# Mutating a minibinder against an Immunity protein 63 domain-containing protein

The starting design is a 74-residue minibinder, modelled on an Immunity protein 63 domain-containing protein from Actinomycetes.

Target sequence: MLDLTTLDLDGIATALSDQEHYEHRRLVNPETGEIVFWTADGGIDGHHPVDLDELDMDLIAIDPLPSHVWYQDMADFADGISDEQAQRRLARAIRSRGAFRRFRDELYEEYPQLMPAWHAFRDSRALRRAVEWLVDHQLVTEADAELYLAVHPTPTLP

Starting binder sequence: GYEEFLRRLHRKFGQRGPLIFKKFAWQEGVDIIFDPDYTDLDEEELEEAMREIIEKFKDYLKENGYDDILDYLQ

Folding the sequences together gives this model.
């Protein structure tokens, strides 16, 4: 079992959110908790192709969650804020293609005062998923995960 | 583009390059922007966005003391 307080939870969270192509992977070393980057063309060192199943290391792939998981964060944020005009504009921004870019641009350009709340909300959701991923892969205990999440509650939206 | 930049960092800095960039990219929300299912940008707009992202990445590298990567990008 790994020590949750020493793990790079932000790194796991970013790997779970990765919507890029299959040309690269991020993995966890279950003995150290370190995140490893791999590509088909560059292997581990960036120069020498190597198949993941040929490595001496027993790495666990961090498979990204579907994009609708991350889309729901934007929808929940927009639905949860009290500014009704911001709510309508953010909800409109995410209804069509390019939702993630349009949501970010709307916040940055029209509602920059909401950016800290969005970042706190997004990071809290991502952190929870990273901790849950670790439990699901038996890398940390449910008890440690509960303790960690209890001191990192979901923020109240403004 | 984005994938080529990531591979350049991987070749030059090994594990550090792409992992540092991916953390920065999460902070700025740019990973999702380059997803073809979720972006409305054309090729020229993506190239311009990539140039802006690299400039922001340089600021991030400076703020966090990654001088070797910053020097490579200058």
């Amino acid at each position: 079992m790994l020590d949750l307080t020493t793990l790079d939870l932000d790194g796991i969270a970013t790997a779970l959110s990765d919507q890029e192509h299959y040309e690269h992977r991020r993995l966890v070393n279950p003995e150290t908790g370190e995140i490893v980057f791999w590509t088909a063309d560059g292997g581990i060192d960036g120069h020498h192709p190597v198949d993941l199943d040929e490595l001496d290391m027993d790495l666990i792939a961090i498979d990204p969650l579907p994009s609708h998981v991350w889309y729901q964060d934007m929808a929940d944020f927009a639905d949860g804020i009290s500014d009704e005009q911001a709510q309508r504009r953010l909800a409109r921004a995410i209804r069509s293609r390019g939702a993630f870019r349009r949501f970010r641009d709307e916040l940055y350009e029209e509602y920059p005062q909401l950016m800290p709340a969005w970042h706190a909300f997004r990071d809290s959701r991502a952190l929870r998923r990273a901790v849950e991923w670790l439990v699901d892969h038996q890398l940390v205990t449910e008890a440690d995960a509960e303790l960690y999440l209890a001191v990192h509650p979901t923020p109240t939206l403004p | 583009g984005y994938e080529e930049f990531l591979r350049r960092l991987h070749r030059k800095f090994g594990q550090r390059g792409p992992l540092i960039f991916k953390k920065f990219a999460w902070q700025e929300g740019v990973d999702i922007i380059f997803d073809p299912d979720y972006t409305d940008l054309d090729e020229e707009e993506l190239e311009e966005a990539m140039r802006e992202i690299i400039e922001k990445f340089k600021d991030y590298l400076k703020e966090n003391g990654y001088d070797d990567i910053l020097d490579y990008l200058q």

The binder's first helix and the start of its second surround target Phe37 and the loop that follows it. Further along the second helix, binder Lys22 pairs with target Asp18, and binder Trp26 lies among target Thr14, Ser17, Trp70, Arg122 and Ala126. A long binder loop then runs past target Arg97, Phe100 and Arg101.

All structures and binding effects here are a prediction model's estimates, not measurements. Each trial mutates the best design so far, called the parent.

1. For W26D/L41Q, the predicted call is reduced binding. Binder Trp26 gives up its broad contact with the target helices, and the replacement aspartate sits near the like charge of target Asp10 in a different pose. Binder Gln41 still touches target Arg101, as leucine did. Losing the large ring is the likelier cause, though the mutations are not separated. The parent stays.

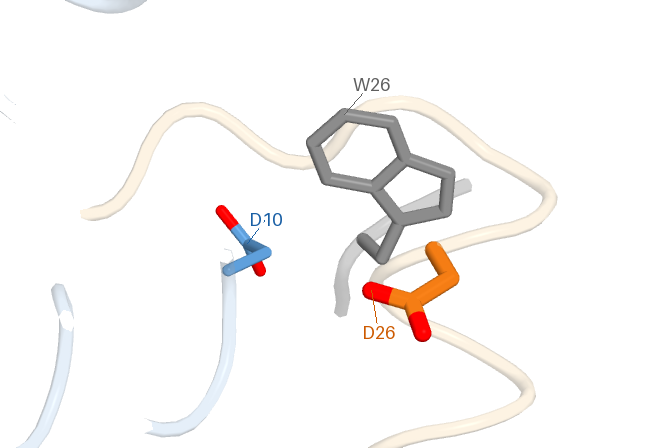
W26D near target Asp10, with the old binder laid onto the new pose, the old side chain gray, the new one orange and the target blue. Here and below, any dashes link polar atoms that lie close in one sampled model; a bond that most other predictions lack is treated as absent in the text.

2. With G14R/E28W/D40Y, binding is expected to decrease relative to the parent. Binder Arg14 gains a hydrogen bond to the backbone of target Asp45, and binder Trp28 rests against target Arg104, where both old residues only grazed the surface. Binder Tyr40 leans on target Arg97 but loses the aspartate's salt bridge to target Arg101, which may outweigh those gains. None is kept.

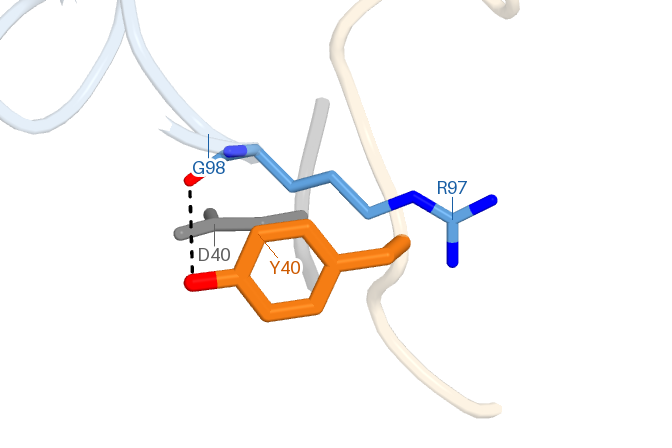
D40Y beside target Arg97 and Gly98, with the old binder laid onto the new pose.

3. Put simply, L6F is predicted to make the binder stick less tightly. In the first helix, binder Leu6 touches target His24 and Phe37, whereas phenylalanine keeps only the Phe37 contact. Binder Leu19 also loses touch with target Ile35. The rigid ring seems to fit this space less well than a branched chain, and leucine stays.

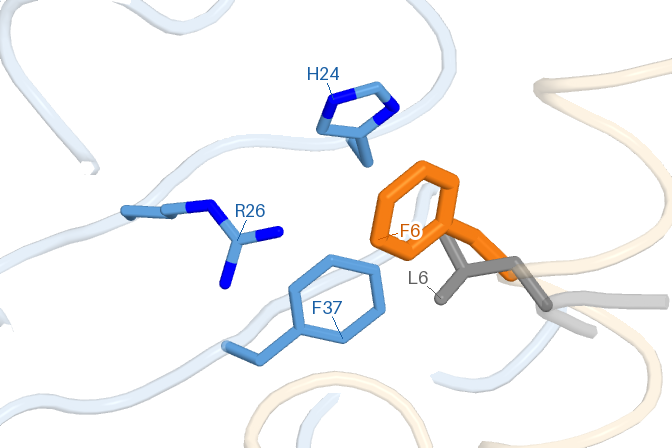
L6F with target His24, Arg26 and Phe37.

4. Predicted binding after Q15D/I32E/D40H: greatly reduced. In the parent, binder Gln15 hydrogen-bonds to the backbone of target Phe37 and Ile44, binder Ile32 covers target Phe100, and binder Asp40 pairs with target Arg101. The mutant cannot be placed reliably, so no new contacts explain the drop. It is discarded.

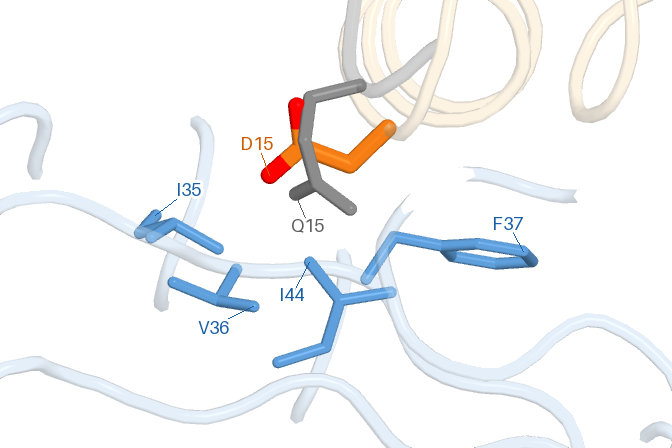
Q15D with target Ile35, Val36, Phe37 and Ile44.

5. For E3D/R11V, the predicted call is essentially no change in binding. Binder Asp3 remains near the negative charge of target Glu23 and also approaches target Glu20. Binder Val11 adds a contact with target His47 and keeps the hydrogen bond to it, which comes from the binder's backbone and so needs no arginine. The parent is retained.

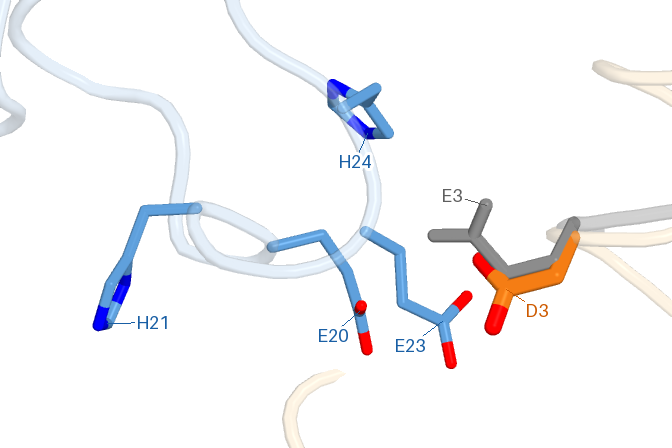
E3D with target Glu20, His21, Glu23 and His24.

6. Once H10F/I32R is introduced, binding is expected to increase. Binder Phe10 gives up histidine's hydrogen bonds to the target backbone but lies more broadly across target Phe37, Thr39 and the loop from Gly42 to Gly46. Glycines leave flat backbone exposed, which can suit an aromatic ring. Binder Arg32 keeps isoleucine's contact with target Phe100, reaches target Gln19 and Trp70, and hydrogen-bonds to target Ser67 and the Ser17 backbone. Either mutation could supply the gain, and both enter the new parent.

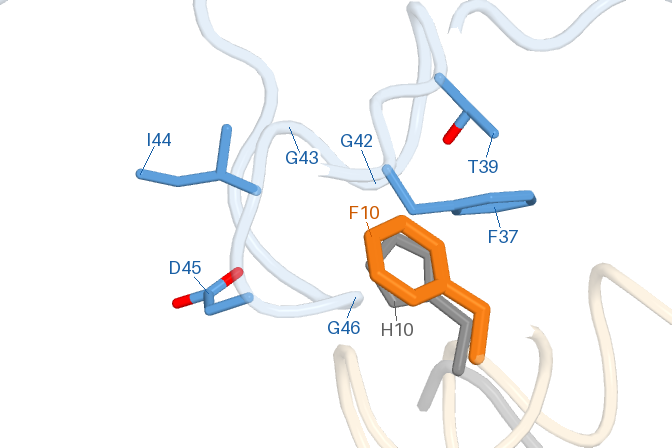
H10F with target Phe37, Thr39 and the loop from Gly42 to Gly46.

7. In short, K22W/Q27T/Y38E is predicted to leave the binder sticking much as before. Binder Trp22 trades lysine's salt bridge with target Asp18 for contact with target Phe37, while binder position 27 remains peripheral. Binder Glu38 loses the tyrosine's contacts with target Ser67 and Tyr71, but its side chain hydrogen-bonds to the target backbone from Gly98 to Phe100. Gains and losses may cancel, and the parent stays.

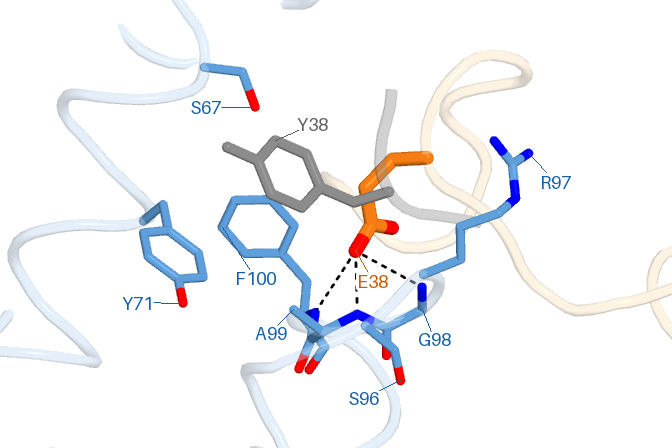
Y38E with target Ser67, Tyr71 and Ser96 through Phe100.

8. Modelled binding after V30A: unchanged, tentatively. Binder Val30, early in the long loop, rests against target Arg104, which the smaller alanine hardly reaches. That contact apparently contributes little. The mutation is not carried forward.

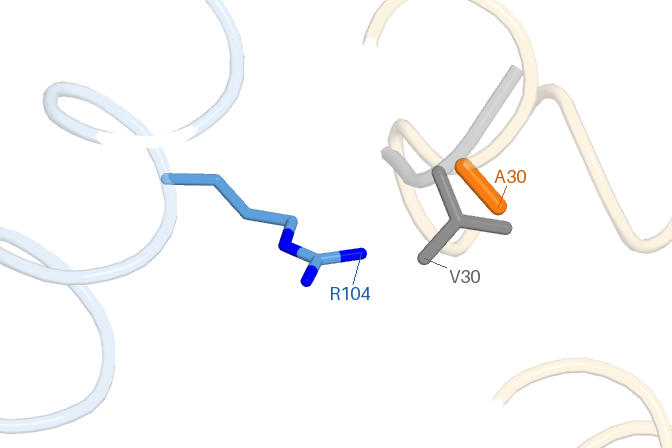
V30A beside target Arg104.

9. For E3R/D35L/Y38F, the prediction is a large loss of binding. Binder Arg3 forms a salt bridge with target Glu20, but the pose shifts and neither Leu35 nor Phe38 of the binder holds a lasting contact. Previously, binder Asp35 hydrogen-bonded to target Ser67, and binder Tyr38 to the backbone of target Gly98 and Ala99. Binder Lys22 also switches from target Asp18 to Asp8. Removing polar groups may release the loop, although the charge reversal could also move the binder. The parent stands.

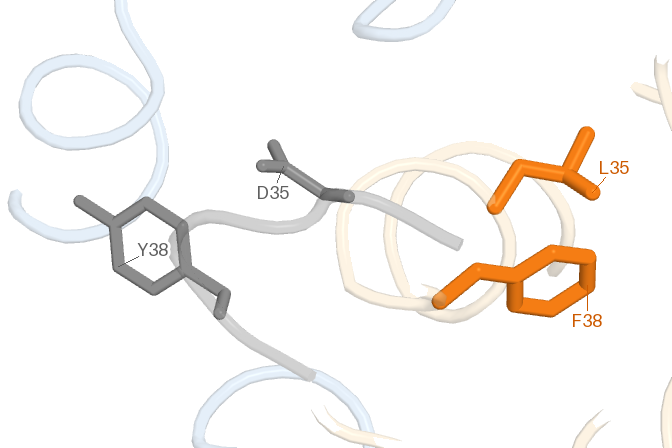
Y38F and D35L, with the old binder laid onto the new pose and no target residue close enough to draw.

10. With Y38D, binding is expected to rise above the parent's. Binder Asp38 keeps the backbone pairing with target Gly98, while its side chain hydrogen-bonds to target Tyr71 and the backbone of target Ala99 and Phe100. Those last residues begin a helix, where free amide groups welcome a negative charge, so aspartate probably acts as a helix cap. Glutamate makes similar backbone bonds in trial 7, where its length or the accompanying mutations may have offset the benefit. Y38D joins the parent.

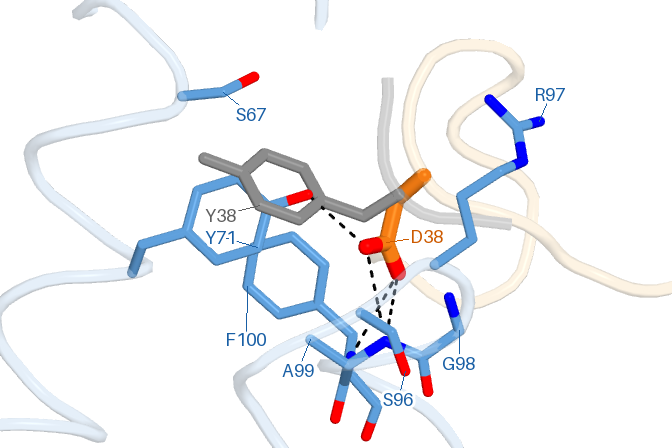
Y38D with target Ser67, Tyr71 and Ser96 through Phe100.

11. Put simply, L19M/W26N/L41Q is predicted to make the binder stick far less tightly. Binder Met19 loses leucine's contacts with target Arg26 and Phe37, and binder Gln41 scarcely reaches target Arg101. Binder Asn26 only brushes target Asp10 and Thr14, whereas tryptophan spanned target Thr14 to Ala126 and hydrogen-bonded to target Asp123. As in trial 1, the loss of Trp26 is a suspect but is not isolated. All are dropped.

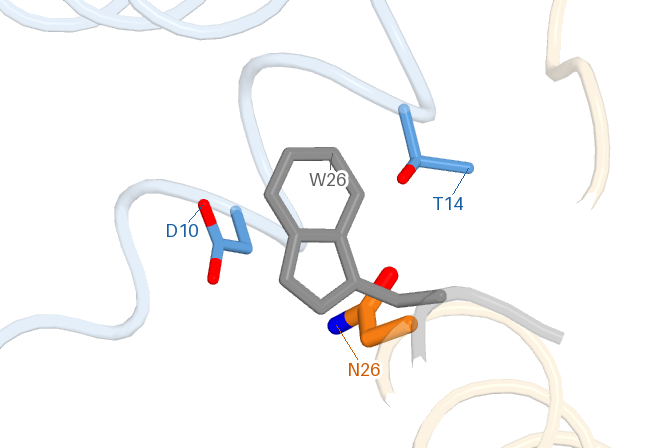
W26N near target Asp10 and Thr14, with the old binder laid onto the new pose.

12. Computed binding after E3D/Q27S/D35N: about the same. Binder Asp3 keeps the hydrogen bond to target His24 but loses target Tyr22 and Glu23, and binder Ser27 stays at the fringe. Binder Asn35 adds a hydrogen bond to target Gln19, which aspartate merely touched. These conservative changes appear tolerated together, and the parent stays.

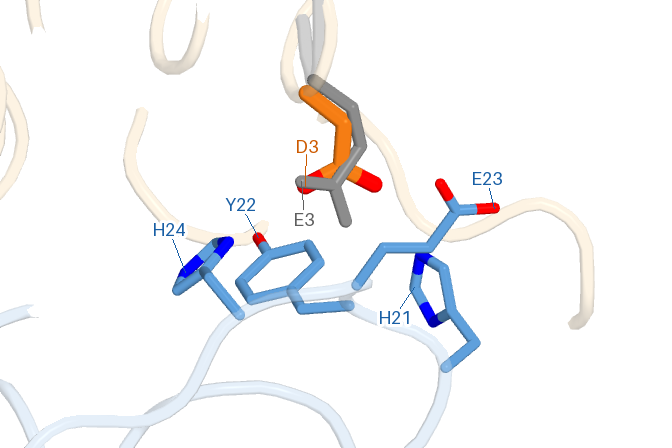
E3D with target His21, Tyr22, Glu23 and His24.

13. For E3Y, the predicted call is no real effect on binding. Binder Tyr3 replaces glutamate's hydrogen bonds to target Glu23 and His24 with a bond to target Gln19, and lies against target His21 and His24. This target loop seems to offer alternative contacts of similar worth. The binder keeps Glu3.

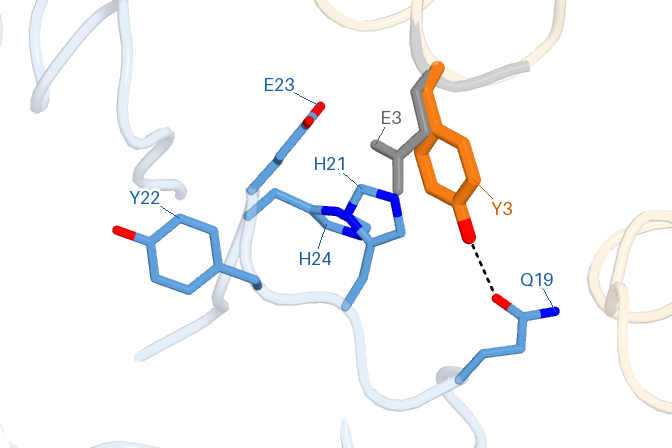
E3Y with target Gln19 and His21 through His24.

14. Once F10Y/R32M/T39L is made, binding is expected to fall. Binder Tyr10 keeps most of the ring contacts and adds hydrogen bonds to the backbone of target Phe37 and Gly43. Binder Leu39 preserves its backbone bond to target Arg97. Binder Met32 still touches target Trp70 and Phe100 but lacks arginine's hydrogen bonds to target Ser17 and Ser67. That loss may explain the result, as could the cost of taking the tyrosine hydroxyl out of water. None is kept.

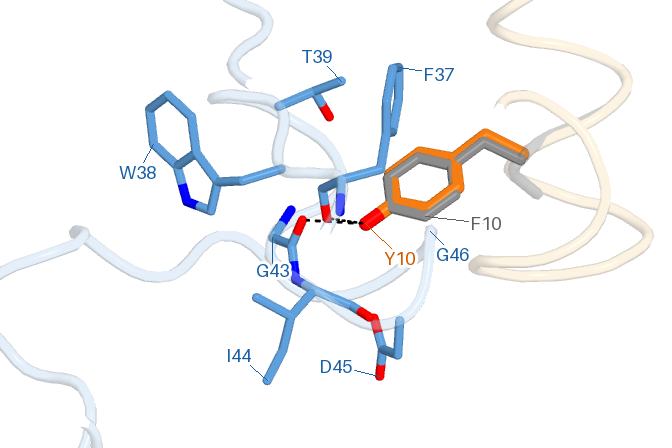
F10Y with target Phe37 through Thr39 and Gly43 through Gly46.

15. In short, Q15T/D31N/L46Q is predicted to make the binder stick more tightly. Binder Thr15 keeps glutamine's hydrogen bond to the backbone of target Phe37 but loses its other contacts. Binder position 46, in the third helix, has no lasting target contact before or after. Binder Asn31 gains a hydrogen bond to target Ser17 and removes a negative charge that lay near target Asp18 in the starting design. This is a plausible source of the gain, but no variant isolates it. All three pass into the parent.

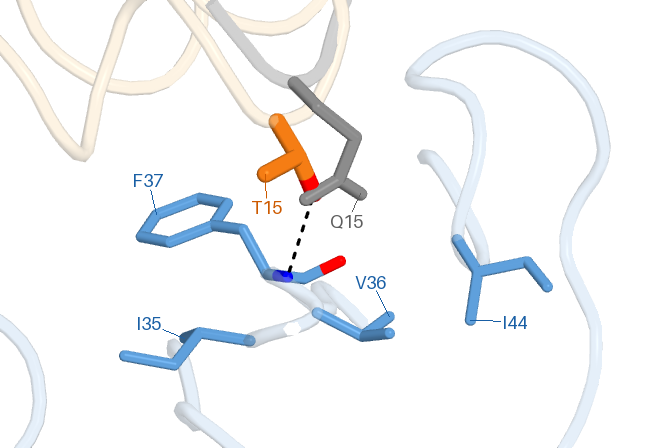
Q15T with target Ile35, Val36, Phe37 and Ile44.

16. Predicted binding after W26Y/N31V/D38M: sharply reduced. Binder Tyr26 keeps the hydrogen bond to target Asp123, but its smaller ring misses target Trp70 and Ala126. Binder Val31 loses the bonds to target Ser17 and Tyr22, and binder Met38 no longer caps the target helix or bonds to target Tyr71. The damage may be shared among these sites, and the parent stays.

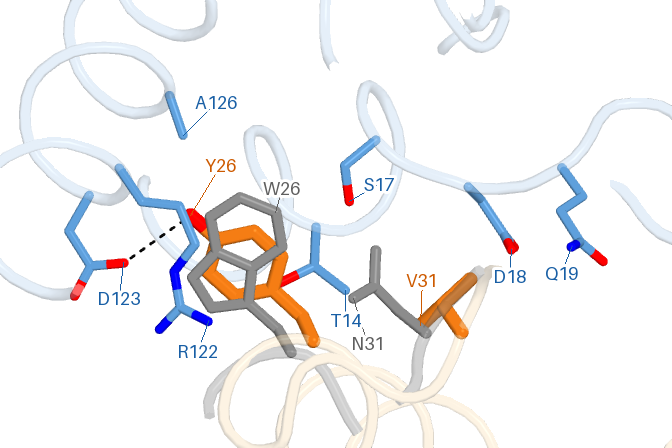
W26Y and N31V with target Thr14, Ser17, Asp18, Gln19, Arg122, Asp123 and Ala126.

17. For F10I/R32K, the predicted call is weaker binding. Binder Ile10 touches target Phe37, Thr39 and Gly46 but leaves much of the glycine-rich loop uncovered. Binder Lys32 retains the positive charge and the bond to the backbone of target Ser17, yet loses the bond to target Ser67. Both the flat ring and arginine's forked tip may matter, and the parent keeps them.

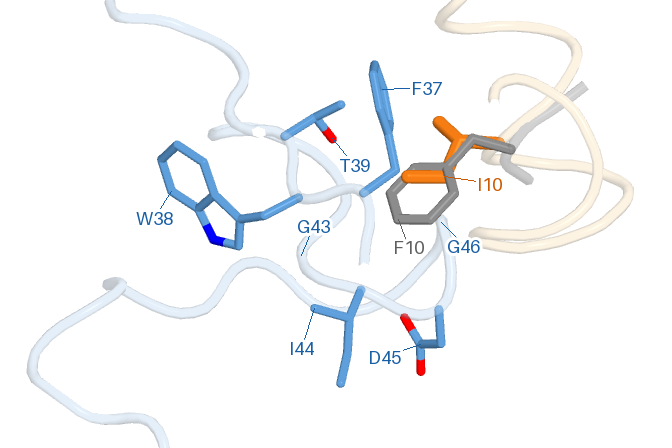
F10I with target Phe37 through Thr39 and Gly43 through Gly46.

18. With F10I/D40P, binding is expected to drop far below the parent's. Binder Ile10 shows the same reduced coverage as in trial 17. Binder Pro40 loses hold of the target, giving up aspartate's salt bridges to target Arg101 and Arg102. Since both trials share F10I, the larger drop suggests that D40P costs more than R32K, through lost charge pairing or a constrained loop. The variant is discarded.

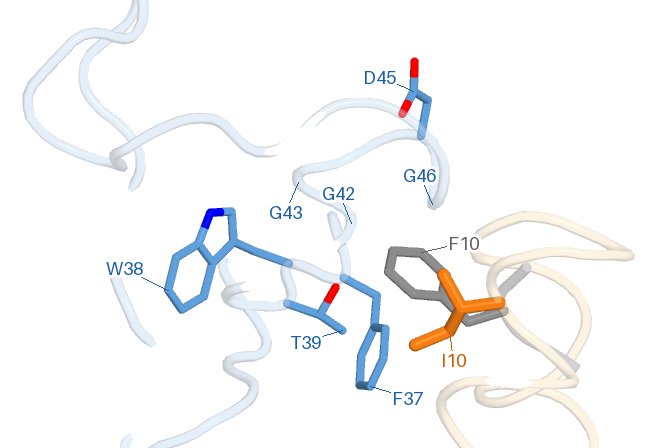
F10I with target Phe37 through Thr39, Gly42, Gly43, Asp45 and Gly46.

19. Put simply, E3Y/E28M/R32F is predicted to loosen the binder's hold. Binder Tyr3, neutral alone in trial 13, now touches target Glu20. Binder Met28 keeps its backbone bond to target Arg104 but loses the salt bridge. Binder Phe32 contacts target Trp70 and Phe100 without hydrogen-bonding to target Ser17 or Ser67. Hydrophobic contact apparently fails to replace these polar interactions, and the parent stays.

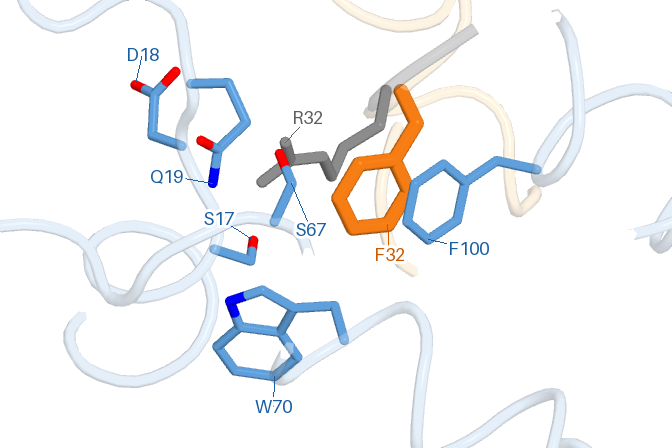
R32F with target Ser17, Asp18, Gln19, Ser67, Trp70 and Phe100.

The best design overall comes from trial 15 and carries H10F/Q15T/D31N/I32R/Y38D/L46Q. It is predicted to bind far better than the starting design, and its interface is modelled with confidence.

Final binder sequence: GYEEFLRRLFRKFGTRGPLIFKKFAWQEGVNRIFDPDDTDLDEEEQEEAMREIIEKFKDYLKENGYDDILDYLQ

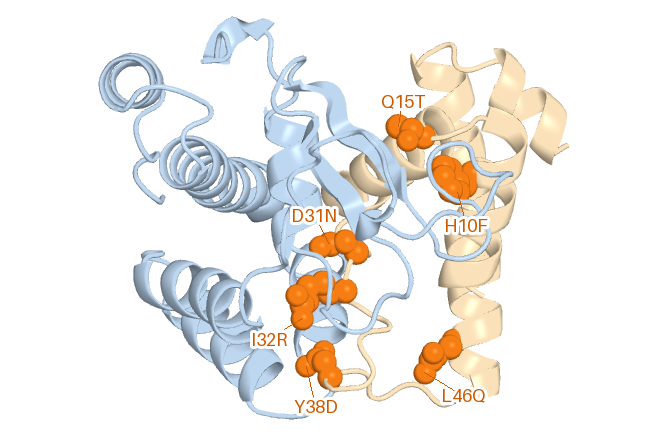
The whole final complex, with the target pale blue, the binder pale orange and the side chains that differ from the start as orange spheres.

On the binder's helices, the predictions favor phenylalanine at position 10, spread over target Phe37 and the glycine-rich loop, and leucine over phenylalanine at position 6. They also favor tryptophan at position 26, large enough to reach target Trp70 and Ala126.

In the binder's long loop, they favor well-placed polar groups: Asn31 for target Ser17, Arg32 to bridge target Ser17 and Ser67, Asp38 to cap the target helix at Ala99, and Asp40 to pair with target Arg101 and Arg102. Only the preferences at binder positions 6 and 38 rest on single mutations, and the others are inferred from combinations.

Binder positions 3, 27 and 30 tolerate some change with no predicted gain. The predictions argue against shrinking the aromatic side chains at binder positions 10 and 26, removing the negative charge at 40, or exchanging the loop's hydrogen-bonding side chains for hydrophobic ones.